How does a protein grip a helical surface that is crowded with charge? This site, on an archaeal thiamine-binding protein domain-containing protein, set glutamates and lysines beside a few hydrophobic side chains. A binder had to cover the greasy parts without stripping water from charged groups and leaving them unpartnered. Every structure and binding effect here was computed, and none has been tested by experiment.

The target sequence was: MSVIIEFVIVPLGEISLSRYVAQVVKFLDKKGVKYTLTPMATIIEVPTLSEGLKIIEEAHELMFELGAKRVSTTIRIDDRRDKERKMEDKVKSVLEKVKEG

The starting nanobody, numbered sequentially rather than by an antibody scheme, was: QVQLVESGGGLVQAGGSLRLSCAASGYTDDIFKIGWFRQAPGKEREGVAAMFNNIGFALYADSVKGRFTISRDKGKNTVYLQMDSLKPEDTATYYCAARRFGSPARYYTQWGQGTQVTVSS

Structure prediction before any mutation:
Amino acid sequence: MSVIIEFVIVPLGEISLSRYVAQVVKFLDKKGVKYTLTPMATIIEVPTLSEGLKIIEEAHELMFELGAKRVSTTIRIDDRRDKERKMEDKVKSVLEKVKEG
Amino acid sequence: QVQLVESGGGLVQAGGSLRLSCAASGYTDDIFKIGWFRQAPGKEREGVAAMFNNIGFALYADSVKGRFTISRDKGKNTVYLQMDSLKPEDTATYYCAARRFGSPARYYTQWGQGTQVTVSS
Repeated sequence: MSVIIEFVIVPLGEISLSRYVAQVVKFLDKKGVKYTLTPMATIIEVPTLSEGLKIIEEAHELMFELGAKRVSTTIRIDDRRDKERKMEDKVKSVLEKVKEG
Repeated sequence: QVQLVESGGGLVQAGGSLRLSCAASGYTDDIFKIGWFRQAPGKEREGVAAMFNNIGFALYADSVKGRFTISRDKGKNTVYLQMDSLKPEDTATYYCAARRFGSPARYYTQWGQGTQVTVSS
């Protein structure tokens, strides 16, 4: 039973985005959260929606602590309870469709 | 409710070390950030170090960076502040405080009673 959450945190102001991305990756590793980084988003798999949103809210606040003046965060939630799914299953399905021909 | 109890303060000579503990009990699931503050007599309370509860990322005031380390015991709801290379200027009452999810930014709602740290020259 798991929830897949895609999120993008965009700190606005004069700060290094690579530093923010590195720190997000660091905290996900410490917590043992399954994640995938893409050029556009971070994707996490968590046991509950509440746990995922707490991680994201903490990461959002971290951007202000590191000097951001404004933070724009976008969250997409896939909470499917009729069939268990994992990030790998979703990514595999999309890749199979792209590889046609 | 969350209760916070500090321990580990004392008298130490400059250059020495102390380790403070902050034991959290009660309902701890709703903690957003837990941190250490200090207040010297006649001065405003200031933030020293903080750690996000679910991501574990640590932040430090510039005045203590490289000398103090915040950490936690994964299983025991205990947060530590390792203070190395102590200076007389570090003399203060040290407080543990928690900010809960849903509270306004920078608003810490639970505070411990404080533990005294005195650094002699």

Each candidate was compared with its parent, the best design up to that point. Substitutions always refer to the binder.

We began with I31→F + K33→N + F52→N. I31 only grazed the target's E58, K33 formed a salt bridge with E65, and F52 lay against E58, E61 and L62. Predicted binding was far weaker, with no reliable pose. Losing both a charge pair and an aromatic surface may have been too costly.

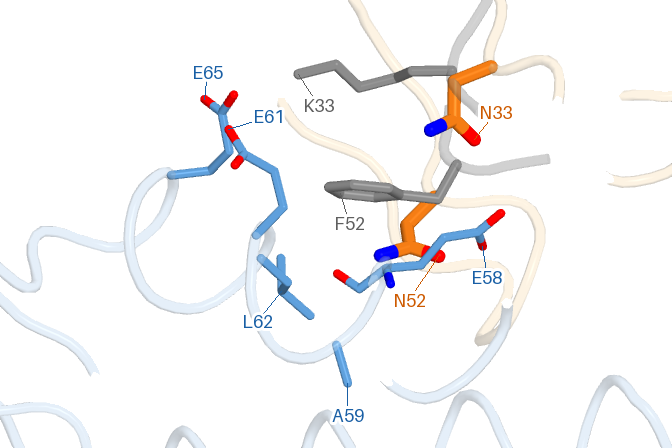
F52→N and K33→N, overlaid on the parent's pose near target E58, E61, L62 and E65, with old side chains gray, new ones orange and target residues blue. In every panel, a dashed line is a polar contact in that particular model; a bond that most other predictions lack is treated as absent in the text.

Next came D29→W + F52→L + R99→K. D29 made a backbone hydrogen bond to the target's K54, F52 covered E58, E61 and L62, and R99 paired with E61. The candidate badly underperformed in silico and found no clear placement. Leucine and lysine preserved hydrophobicity and charge, so shape may have mattered, or the bulky tryptophan may have interfered.

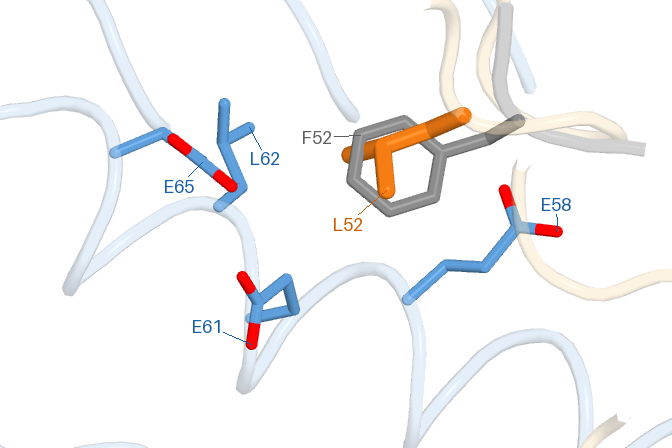
F52→L beside target E58, E61, L62 and E65.

F32→N + F52→D + G56→E replaced the rings resting on the target's E57, E58, E61 and L62, plus a glycine with no steady contact. It ranked much worse, and its pose was uncertain. New carboxylates near a glutamate-rich helix would be expected to repel it.

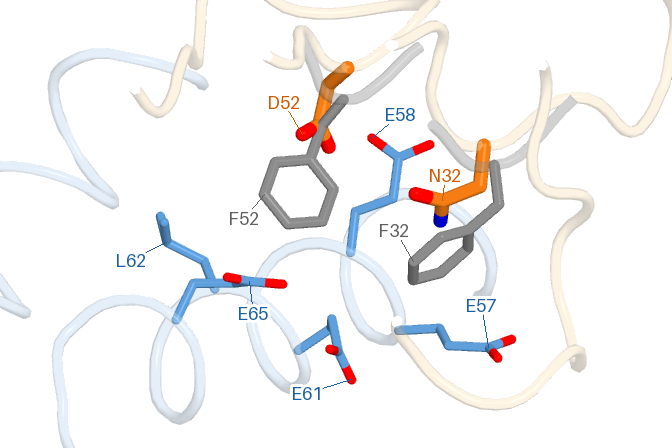
F52→D and F32→N on the parent's pose, with target E57, E58, E61 and L62.

In F32→Y + F57→Y + L59→F, the original residues touched the target's E57, E58 and E61, its Q23 and L62, and its E65, respectively. The modelled interface deteriorated sharply, leaving no dependable structure. Every replacement was larger, so crowding was one possibility.

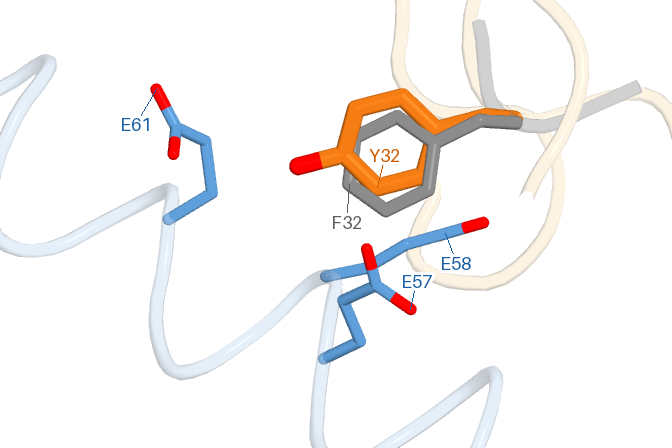
F32→Y beside target E57, E58 and E61.

N53→M + N54→S + I55→V altered CDR2, the second binding loop. N53 brushed the target's E58, N54 hydrogen-bonded to it, and the binder's I55 touched F27, E58 and the target's own I55, with a backbone hydrogen bond to E58. The combination was predicted to weaken binding greatly. Without a credible pose, the cause stayed unclear.

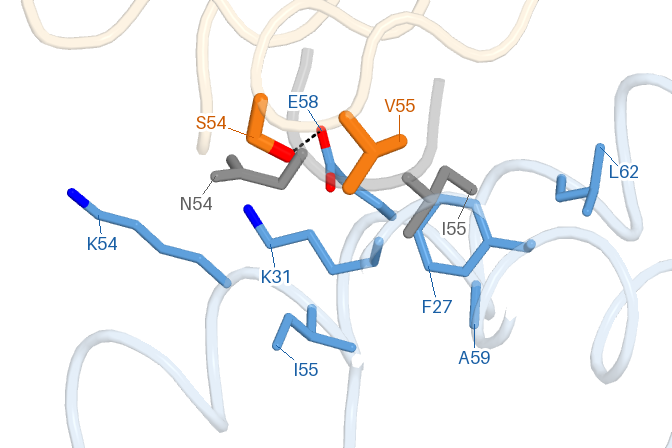
I55→V and N54→S near target F27, K31, I55 and E58.

I55→V + F57→L + R99→F changed that same isoleucine, the ring against the target's Q23 and L62, and the arginine paired with E61. This ranked far below the parent and could not be placed confidently. Phenylalanine cannot make a salt bridge, and the smaller side chains probably covered less surface.

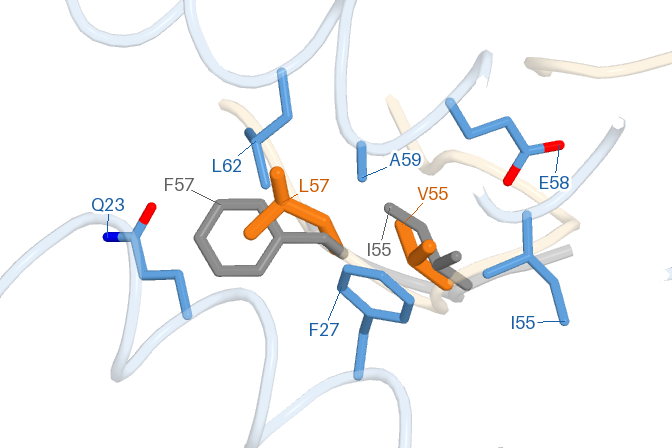
I55→V and F57→L on the parent's pose, with target Q23, F27, I55 and L62.

Then came D29→E + F57→T + F101→G. D29 bonded through its backbone to the target's K54, F57 met Q23 and L62, and F101, in CDR3, lay across K54, E57 and E58. Predicted binding was much weaker, with no settled arrangement. Removing both rings likely sacrificed packing at opposite ends of the site.

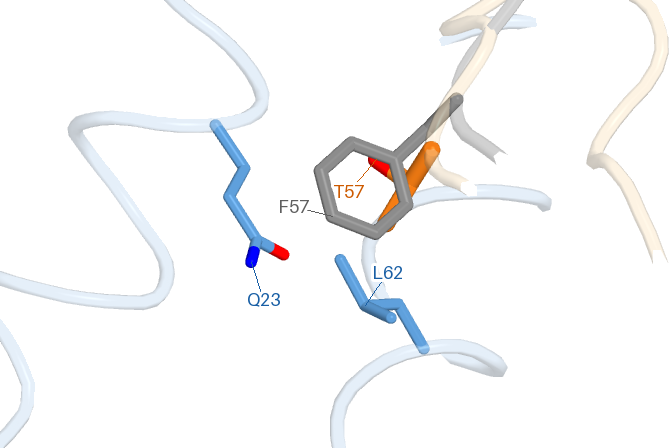
F57→T beside target Q23 and L62.

F32→D + L59→F + F101→Y involved the rings flanking the target's E57 and E58, and the leucine touching E65. The candidate underperformed by a wide margin in silico, its orientation unresolved. An aspartate facing glutamates was a plausible liability, though it was not tested alone.

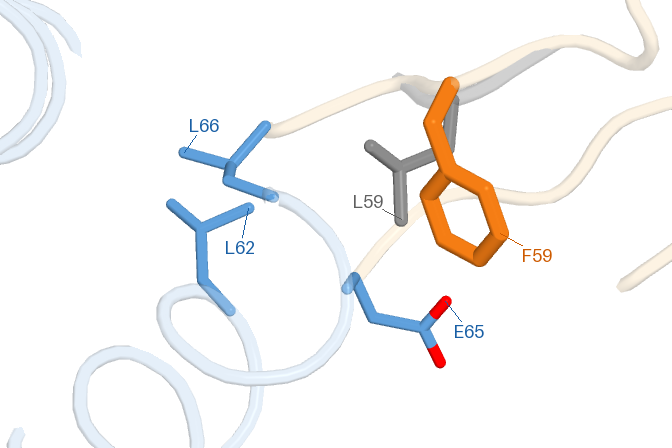
L59→F on the parent's pose, with target L62, E65 and L66.

With K33→A + I55→F + R99→S, we turned to the residues salt-bridged to the target's E65 and E61, and the isoleucine against F27. The modelled interface deteriorated severely, and no trustworthy pose emerged. Those glutamates would have lost their positive partners.

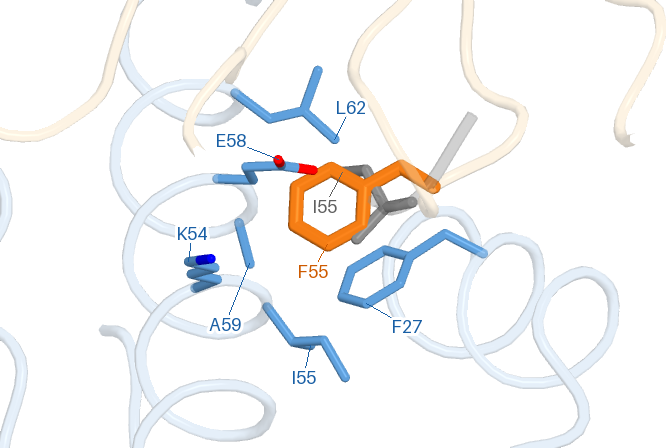
I55→F on the parent's pose, with target F27, I55, E58 and L62.

F32→Y + F57→I + F101→E changed the phenylalanine by the target's E61, the one by Q23 and L62, and the one spanning K54, E57 and E58. It ranked far worse and gave no convincing complex. A glutamate at 101 might have suited K54 but would also have faced acidic neighbours.

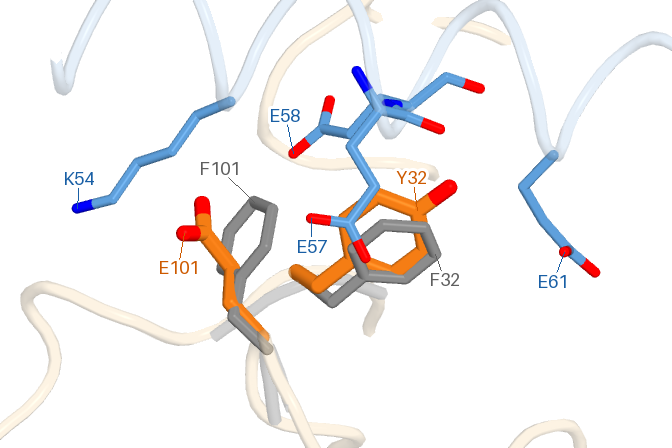
F32→Y and F101→E on the parent's pose, with target K54, E57, E58 and E61.

In N54→K + G56→R + F57→Y, N54 had hydrogen-bonded to the target's E58, G56 had no regular partner, and F57 had touched Q23 and L62. These substitutions were predicted to weaken binding substantially, and the pose was indeterminate. Extra positive charge may have been unwelcome so near the target's own lysines.

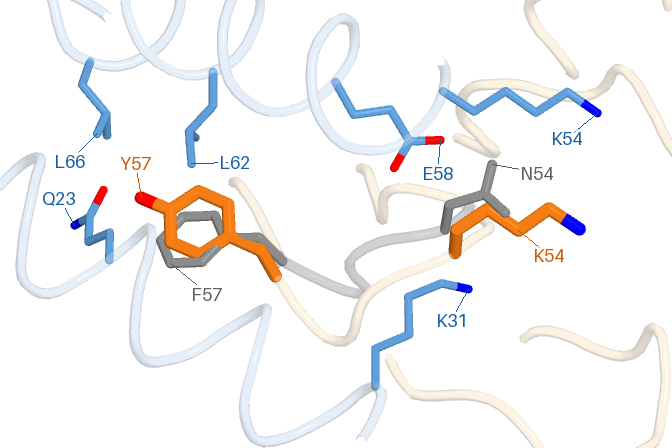
N54→K and F57→Y on the parent's pose, with target Q23, K31, E58 and L62.

D29→W + N54→F + F57→L replaced residues that hydrogen-bonded to the target's K54 and E58, along with the ring at Q23 and L62. Predicted binding was far weaker, without a reliable placement. Phenylalanine at 54 could not have supplied a side-chain hydrogen bond to E58.

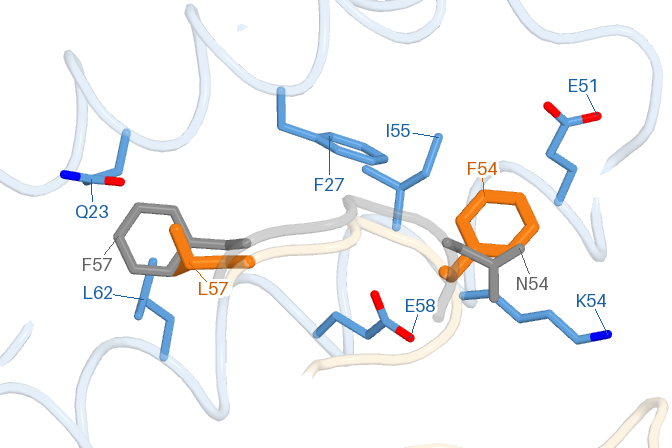
N54→F and F57→L near target Q23, F27, E58 and L62.

F52→H + F57→L + L59→G reworked the side chains covering the target's L62 and its neighbours, including E65. The candidate ranked much worse, with no well-defined pose. Each replacement was smaller or more polar, which probably eroded the hydrophobic contact.

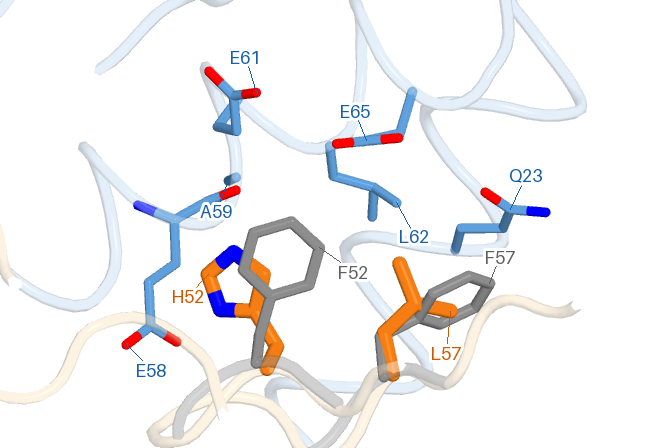
F52→H and F57→L on the parent's pose, with target Q23, E58, E61 and L62.

F32→L + N54→S + I55→N changed the ring on the target's E57, E58 and E61, the asparagine bonded to E58, and the isoleucine against F27, I55 and E58. It strongly outperformed the parent in silico and took its place.

L32 still touched E57 and E61. S54 hydrogen-bonded to both K31 and E58, while N55 bonded to the backbone of F27 and nestled against F27, K30 and K31. The binder's F52 gained F27, its K33 lay along E61 and E65, and F57 left Q23. Small polar residues apparently let CDR2 settle against the helix carrying F27. Yet N54→S had also appeared in a much poorer candidate, so context seemed to matter, and no single substitution could claim the gain.

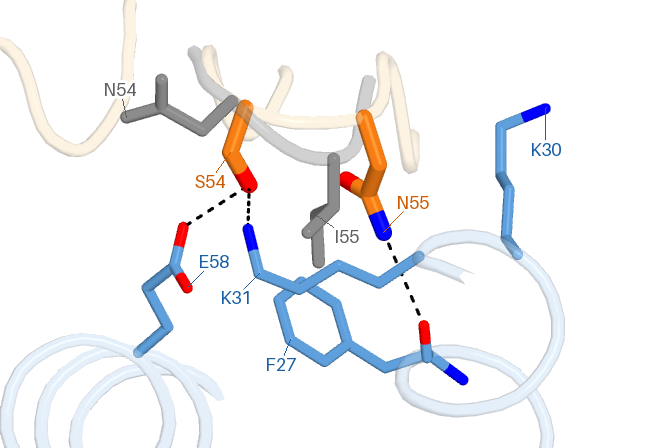
I55→N and N54→S near target F27, K30, K31 and E58, with the old binder overlaid on the new pose.

On this parent came D30→S + N55→V + F101→Y. D30 formed a salt bridge with the target's K54, N55 bonded to the F27 backbone, and F101 rested on K54, E57 and E58. Predicted binding was weaker. S30 made no steady contact, and V55 kept its packing and reached the target's I55 but lost the F27 bond. Y101 and the CDR2 backbone gained hydrogen bonds to E58, which apparently did not compensate for the lost interactions.

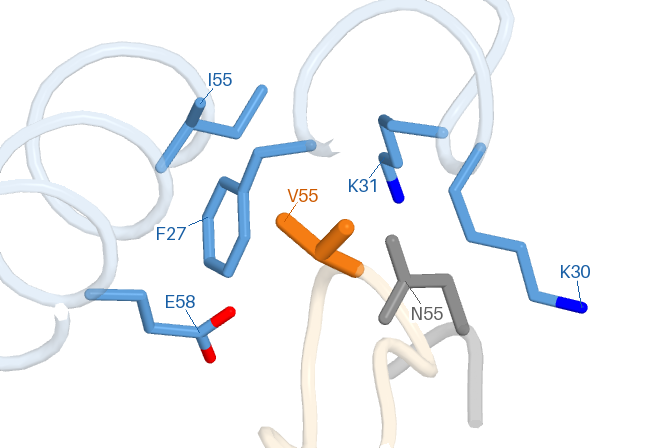
N55→V near target F27, K30, K31, I55 and E58.

N53→M + G56→D + T109→D involved peripheral positions: G56 skimmed the target's K30, and the others had no lasting contact. The modelled interface improved, and this candidate became the parent. D56 still only skimmed K30, and M53 and D109 stayed out of contact, although the binder's Y108 gained a hydrogen bond to E65. The contacts did not readily explain the gain, so an indirect effect on loop shape remained a guess.

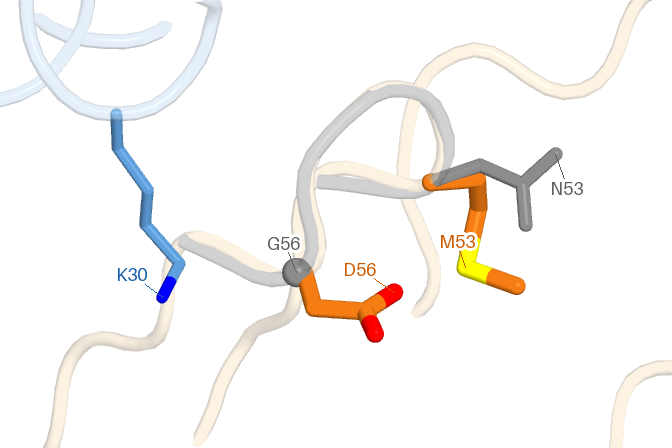
G56→D and N53→M, shown with target K30.

We then came to F57→M + L59→R + Y108→W. By now F57 sat against the target's K26, F27, K30 and L62, L59 covered L62, E65 and L66, and Y108 hydrogen-bonded to E65. The candidate ranked far worse and lacked a credible pose. It probably suffered from putting charge against leucines and giving up both the ring at 57 and the tyrosine hydroxyl.

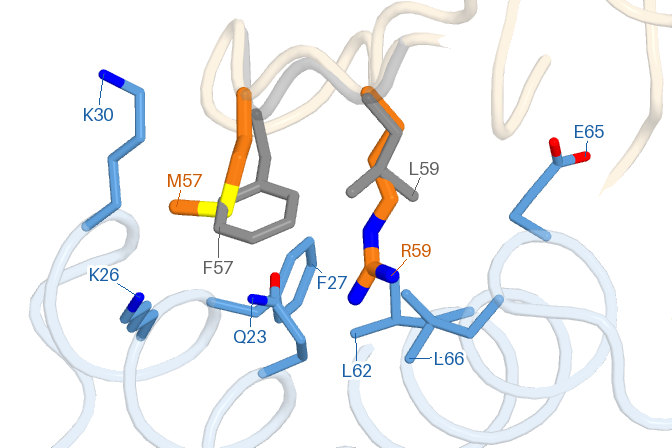
F57→M and L59→R on the parent's pose, with target K26, F27, K30, L62, E65 and L66.

N55→I + F57→A + Y107→E changed the asparagine bonded to the target's F27 backbone, the ring between F27 and L62, and another tyrosine bonded to E65. It was predicted to weaken binding greatly. The binder's I55 kept the packing and made a backbone hydrogen bond to K30, but the F27 bond vanished. Neither A57 nor E107 held a steady contact, probably because alanine was too short and glutamate was repelled by E65.

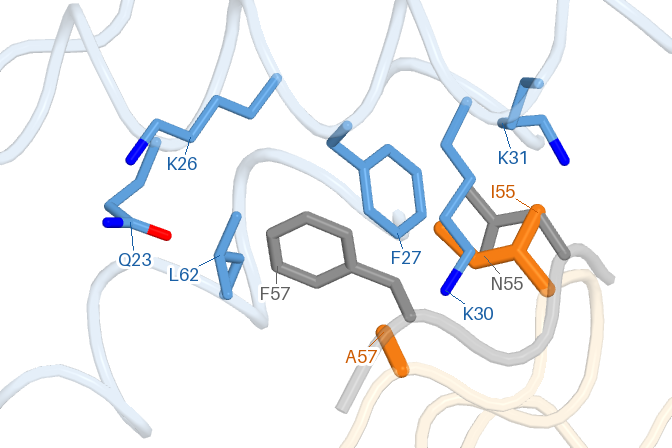
N55→I and F57→A near target K26, F27, K30, K31 and L62.

The best design therefore carried F32→L + N53→M + N54→S + I55→N + G56→D + T109→D. It ranked far better than the start and had a confidently modelled interface.

Its sequence was: QVQLVESGGGLVQAGGSLRLSCAASGYTDDILKIGWFRQAPGKEREGVAAMFMSNDFALYADSVKGRFTISRDKGKNTVYLQMDSLKPEDTATYYCAARRFGSPARYYDQWGQGTQVTVSS

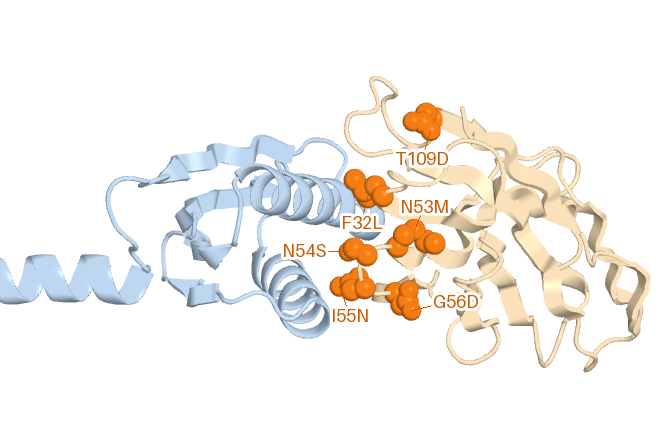
The final complex, with the target pale blue, the binder pale orange and the side chains that differ from the start as orange spheres.

So what did this target want? Because substitutions always came in groups, the lessons for individual positions remained inferences. The predictions favored hydrophobic cover for the target's F27, L62 and L66, supplied by the binder's F52, F57 and L59, with L32 and F101 lying along the side chains around E57 and E58. They favored matched charges: K33 and R99 at the target's E61 and E65, and D30 at K54. They also favored well-placed hydrogen bonds, from a small S54 to K31 and E58, from N55 to the F27 backbone, and from Y107 and Y108 to E65.

The changes to avoid, by those same predictions, were replacing the rings at 52 and 57, removing the salt bridges, returning position 55 to a hydrophobic residue, and pointing acidic side chains at the target's glutamates.